# Redesigning a nanobody against a Klebsiella putative transcriptional regulator

The target was a putative transcriptional regulator from Klebsiella.

Target sequence: MPGSDYFGATKTWEHLGEVQSEVVRFEVRFPSDKEQSSLLIDADAPVYDFVRLRLLNGEPVSLDLTVMPVGLVPGLNKSHLESSVFRYIQETLGLKLMGSYRVVRAMKPDELDKLHLHCDLTDPVLEVEQVIYLEDGTPLEYAHCHYRYDHGGIILVNNG

Starting nanobody sequence: QVQLVESGGGLVQAGDSLTLSCAASGRTSDDGRMGWFRQHPGKEREFVASIFLDVDFPYYADSVKGRFTISRDDVKNMVYLQMNSLKPEDTAVYYCAARTPYRGGLRAESYEYWGQGTQVTVSS

Backbone model:
């Protein structure tokens, strides 16, 4: 079995305290070339482009930059972004998630990281670039999640 | 089942404006897109404009951007193509098309339903 036990850094914090999300940006636009290839959509297929600041017990821990095709997730709004986008997708829209592709990098903070994660220019940032898939292999989400280096890491478990 | 009927074509002078209408009957789907294509003599259909129905979000081919506007009337189930500053190069049969997968509608083969077309002729 292709067993990926990776659950992503965002799930790490739910057991450590209250997780809260603030919406930094929420807009609809047309996709970039990279987003078109990552989501398998054409230039005229609109996407949601949203940025969420994730807080653990009131402290900024991650900044999630997310792109999703509008046609797959109709009716997405700010209240979903503030509570749970995946609950809306799974429970209201009835879509089933299955799998992800992730690239993990260390990088220098950008201007959004400095502003919202309160990073110094010399602090490293952990970036997780990801595509999340529906059960039929359809790409649902293309995201760049930026984490403060001092709020955790990636746990990888290889059982065989 | 969706049926599409275009209207509003005709003969106009360069620099004039013209509005095409596309009346849709049947369900156009809330996950769908409507678009306009045109076909010059001896050529394949080319993309002109599309609009994603749920968010009223238009997209234009470069050759018409700034001159053409696509819009919709939800109550009447109509899509319009307002064509301003017409040029002889805009002469073509214009087709309304409907219902694509969420992935996009830049290519004619992505659309399930088509109208019969309406001729637009722009004389110099």

All structures and binding effects described here were predicted by computation, and none was measured experimentally.

## 1. E112D

E112D, in the nanobody's CDR3, left predicted binding essentially unchanged. Neither glutamate nor the shorter aspartate made steady contact with the target. Elsewhere, nanobody Y102 and R103 lost their packing against target P69 and I41, respectively, at no evident cost. The starting design remained the running best.

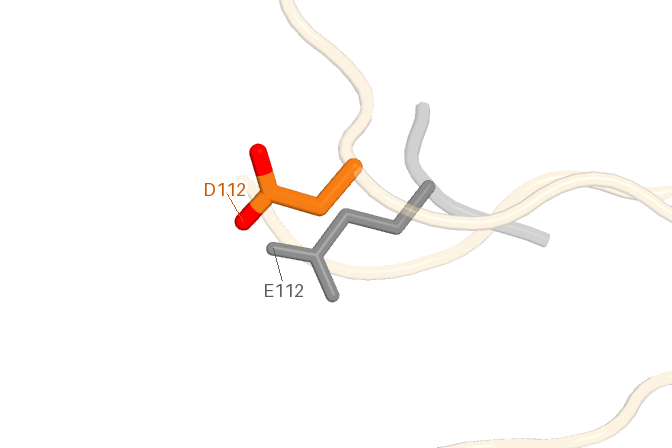
E112D is shown with the old side chain gray and the new one orange; target residues, blue in close-ups, are too distant to appear here. Dashes in these pictures mark polar contacts in a single prediction; the description keeps to bonds found in a majority of the models.

## 2. D30S/G105S

The pair D30S/G105S was predicted to impair binding severely. In CDR1, D30 had made no steady target contact, whereas G105 in CDR3 had hydrogen-bonded through its backbone to target D44. The variant could not be placed reliably on the target, and neither change could be singled out as the cause.

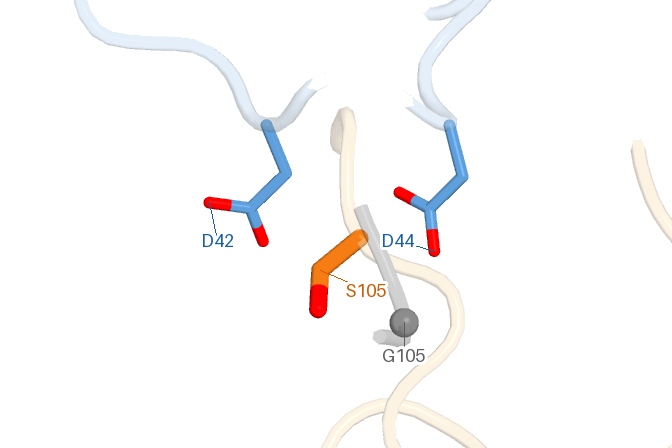
G105S is shown beside target D42 and D44.

## 3. Y59F/Y102R

Predicted binding was greatly impaired by Y59F/Y102R. In CDR2, Y59 had rested against target F30, A43 and D44, while Y102 in CDR3 had covered target I41, P69, G71, L72 and T138. No dependable complex emerged. A charged arginine may have suited that largely nonpolar patch poorly, although removing the Y59 hydroxyl could also have mattered.

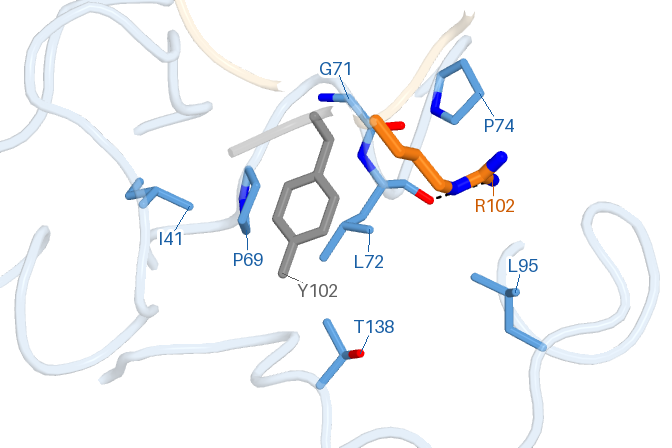
Y102R is shown among target residues including I41, P69, G71, L72 and T138.

## 4. R33N

On its own, R33N in CDR1 was predicted to impair binding sharply. The arginine had formed a salt bridge with target D44 and a hydrogen bond to its backbone. Asparagine, short and neutral, probably could not replace these interactions, though the variant's placement was too uncertain to confirm this.

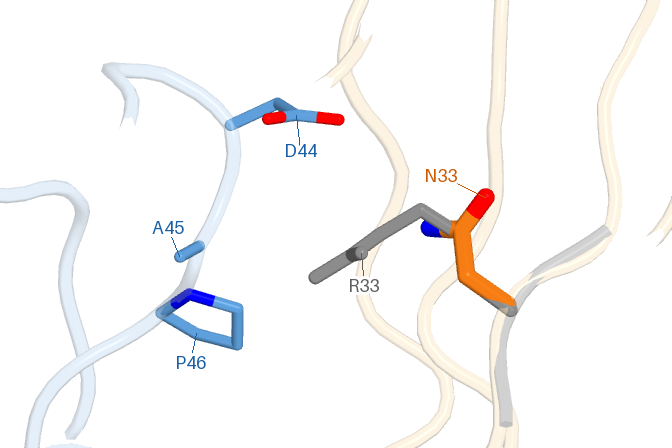
R33N is laid onto the earlier design's pose, near target D44, A45 and P46.

## 5. D31I/R33Y

Two CDR1 changes, D31I/R33Y, were predicted to improve binding. Position 31 had no steady target contact before or after. At position 33, tyrosine exchanged arginine's polar bonds for packing against target D44, A45 and P46. Meanwhile, nanobody Y102 and R103 stopped packing against target G71 and I41, respectively.

The salt bridge was thus dispensable, perhaps because a broad ring supplied surface that asparagine could not, although I31 may also have contributed. Both changes entered the running best.

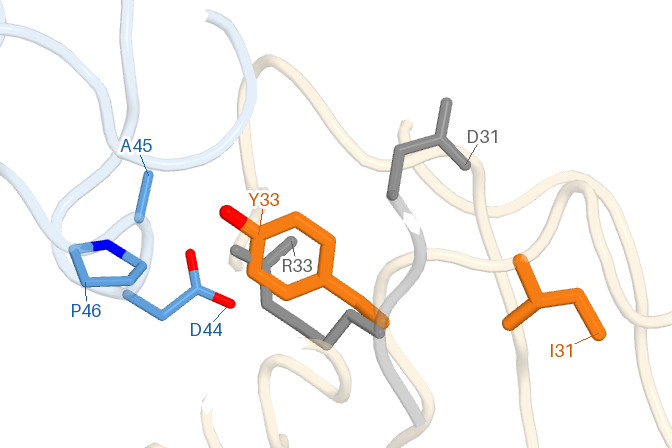
D31I/R33Y is shown with target D44, A45 and P46.

## 6. G105S/L106R

Changing adjacent CDR3 residues with G105S/L106R was predicted to impair binding heavily. The backbones of G105 and L106 had hydrogen-bonded to target D44 and D42, respectively, and the leucine had packed against both. Arginine might seem a natural partner for these aspartates, but the design yielded no trustworthy binding geometry and was dropped.

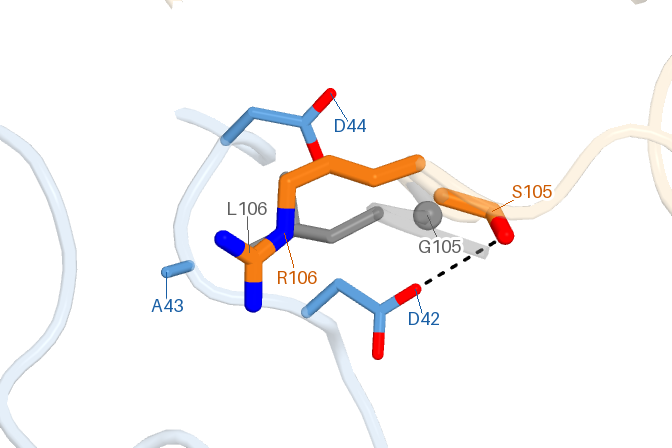
G105S/L106R is shown beside target D42, A43 and D44.

## 7. D54S/L106R

D54S/L106R was also predicted to impair binding greatly. In CDR2, D54 had only grazed target V70 and P74, while L106 had lain against target D42 and D44. The new contacts could not be established. Suspicion fell on L106R, shared with the previous design, but neither design isolated it.

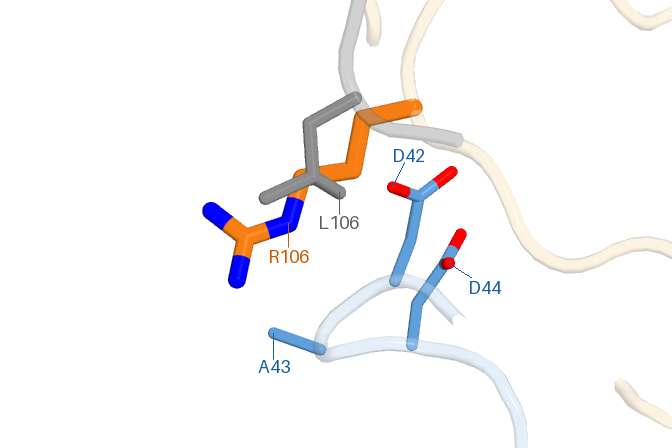
L106R is shown with target D42, A43 and D44.

## 8. G32Y/L106R

With G32Y/L106R, predicted binding was again severely impaired. G32 in CDR1 had lacked steady target contact, and no reliable model showed where the tyrosine or arginine would sit. Arginine at 106 had now fared poorly with three different companions, suggesting that it was hard to accommodate in these sequences. The running best was still design 5.

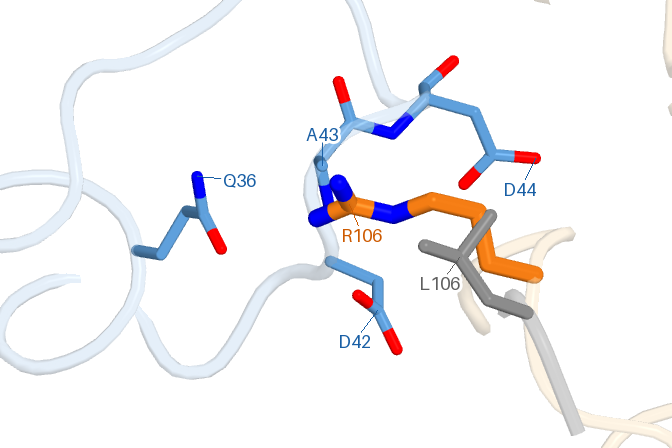
L106R is laid onto the earlier design's pose, near target Q36, D42, A43 and D44.

## 9. Y59H/Y102F

A large impairment of binding was predicted for Y59H/Y102F. In the running best, Y102 hydrogen-bonded to the backbone of target L39 and P139 and packed against I41, P69, L72 and T138. Phenylalanine lacks the hydroxyl for such bonds, and histidine at 59 would offer target F30, A43 and D44 a smaller, more polar ring. Either could have hurt, but the complex was too uncertain to tell.

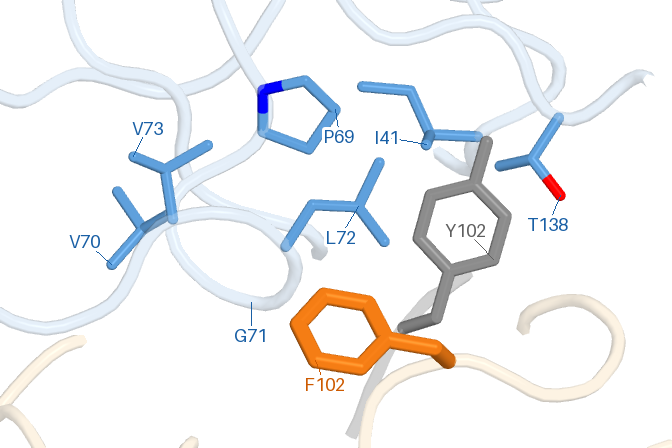
Y102F is laid onto the earlier design's pose, among target residues including I41, P69, L72 and T138.

## 10. L106I

The single change L106I was predicted to improve binding and joined the running best. Isoleucine kept the backbone hydrogen bond to target D42 and the packing against D44, but no longer packed against D42. These contacts did not explain the gain. Branching nearer the backbone may have favored a useful CDR3 shape.

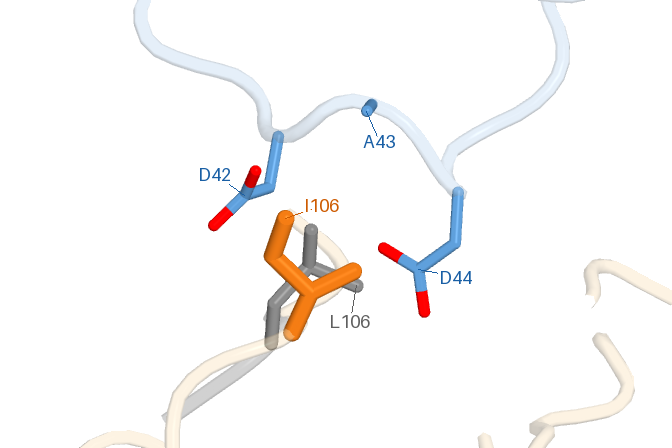
L106I is shown beside target D42, A43 and D44.

## 11. V55Y/G104N

Together, V55Y/G104N were predicted to impair binding drastically. V55 in CDR2 had brushed target V70, and G104 in CDR3 had lightly touched target D42, D44 and A45. No convincing bound arrangement was found. The larger residues may have crowded the interface, or CDR3 may have needed glycine's flexibility at 104.

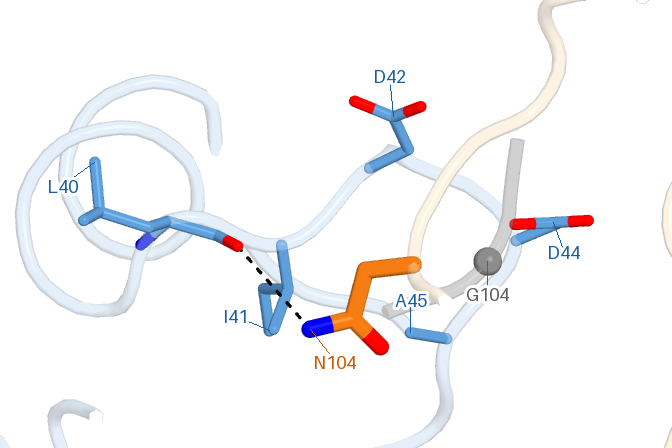
G104N is shown with target L40, I41, D42, D44 and A45.

## 12. I106Y

I106Y was predicted to impair binding by a wide margin. Isoleucine had sat against target D44 while bonding through its backbone to D42, whereas the tyrosine variant had no well-defined position on the target. A bulky, rigid ring plausibly fitted badly here. Design 10 stayed the running best.

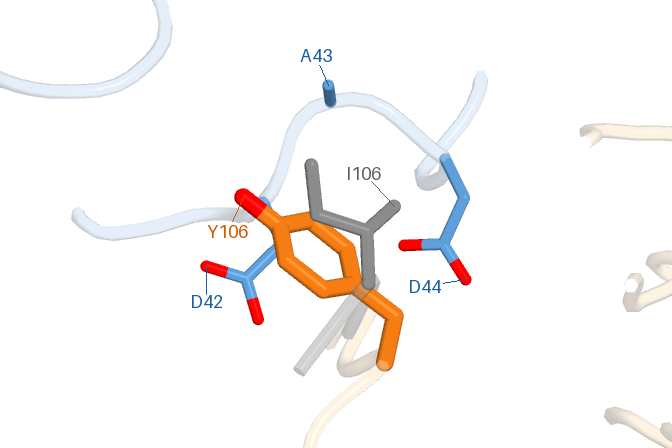
I106Y is shown near target D42, A43 and D44.

## 13. P101D/G105S

Predicted binding improved with P101D/G105S in CDR3, making this the running best. Position 101 made no steady target contact either way, and S105 preserved the backbone hydrogen bond to target D44. Nanobody R103 regained packing against target I41 but lost a hydrogen bond to the backbone of L40, while nanobody Y102 released target I41 and T138.

These shifts suggested an adjustment of the loop, attributable to neither change alone. Despite designs 2 and 6, serine at 105 was acceptable in this setting.

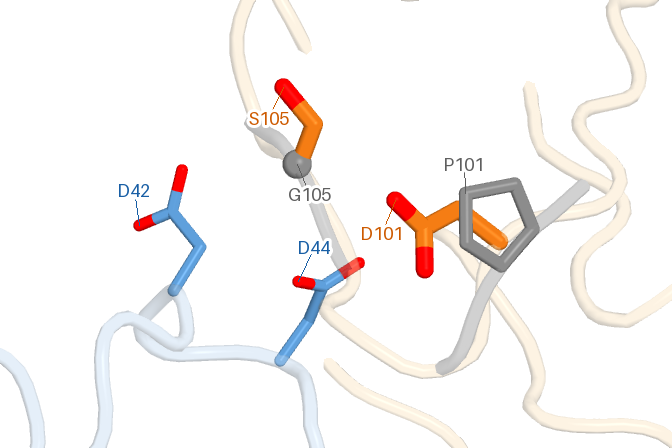
P101D/G105S is shown with target D42 and D44.

## 14. G32Y/I106R

G32Y/I106R was predicted to improve binding, and both changes were carried forward. Y32 gained packing against target G71. R106 kept the backbone hydrogen bond to target D42 and traded packing against D44 for a salt bridge with D42. Nanobody V55 lost its contact with target V70.

The same two residues had fared badly in design 8, which differed only in lacking P101D/G105S. That pair may have arranged CDR3 so that arginine could reach its partner. A rejected change can therefore deserve another try once its neighbors have changed.

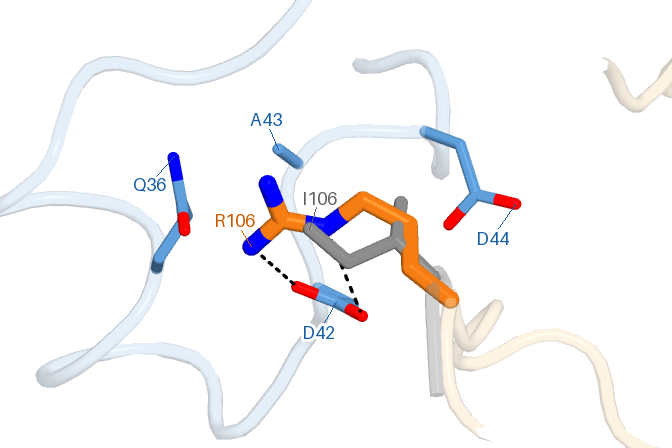
I106R is shown beside target Q36, D42, A43 and D44.

## 15. Y102V

By itself, Y102V was predicted to impair binding severely. The tyrosine had spanned target P69, G71 and L72, and without it no credible complex was obtained. Valine is nonpolar but short, so this patch probably required more than hydrophobicity, such as the ring's reach or its hydroxyl.

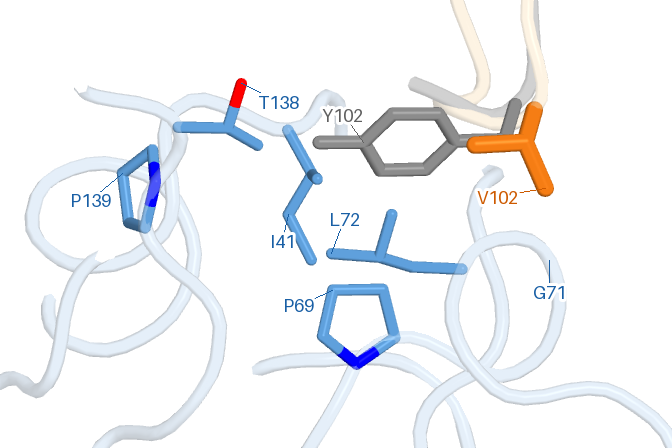
Y102V is laid onto the earlier design's pose, among target residues including P69, G71 and L72.

## 16. D54G/Y102K

D54G/Y102K was predicted to impair binding and was not kept. Glycine at 54 gave up faint contacts with target V70 and P74. K102 still touched target G71 but not P69 or L72, and nanobody Y32 lost its packing against G71. A flexible, charged chain likely replaced the ring poorly, though D54G may have shared the blame.

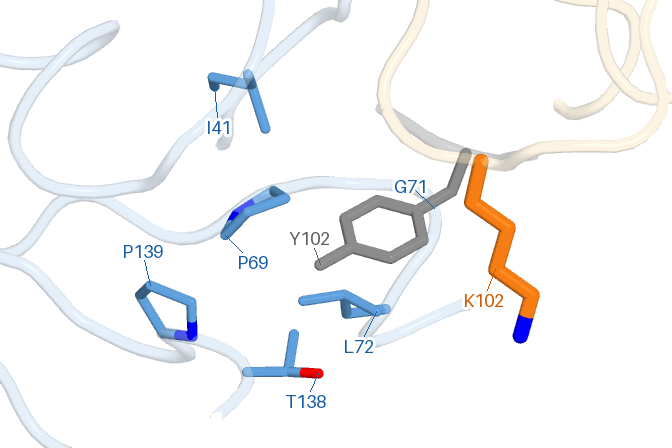
Y102K is shown with target residues including P69, G71 and L72.

## What this target wants from a binder

Design 14 was the best overall. It carried D31I/G32Y/R33Y/P101D/G105S/L106R, which together were predicted to improve binding greatly over the start, and its interface was modelled with confidence.

Final nanobody sequence: QVQLVESGGGLVQAGDSLTLSCAASGRTSDIYYMGWFRQHPGKEREFVASIFLDVDFPYYADSVKGRFTISRDDVKNMVYLQMNSLKPEDTAVYYCAARTDYRGSRRAESYEYWGQGTQVTVSS

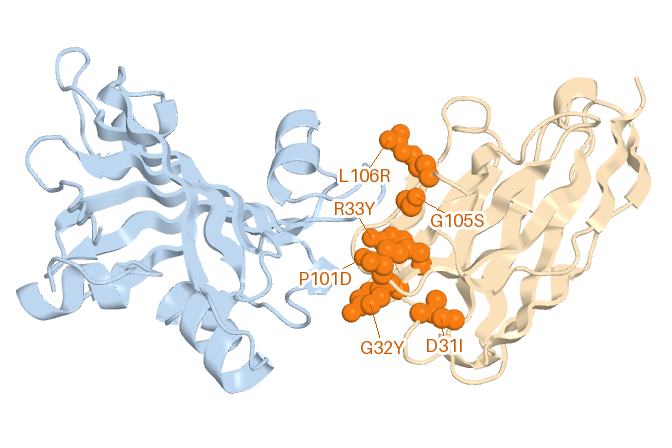
The final complex is shown with the target pale blue, the nanobody pale orange and the side chains that differ from the start as orange spheres.

The predictions favored polar partners for the target's acidic loop. Target D44 received hydrogen bonds from nanobody S50 and the backbone of S105. Target D42 engaged the backbones of nanobody R103 and R106, as well as the charge of R106.

Around this loop, they favored aromatic packing: nanobody Y33 against target D44 and A45, Y59 against F30, A43 and D44, Y32 against G71, and Y102 against P69, G71 and L72. Nanobody F52 and F57, never varied, covered target P46 and nearby surface.

The predictions argued against asparagine at 33, tyrosine at 106 and replacing Y102, and, on evidence from paired changes only, against altering Y59 or enlarging V55 and G104. At 106 they preferred isoleucine to leucine, and favored arginine only in the company of Y32, D101 and S105.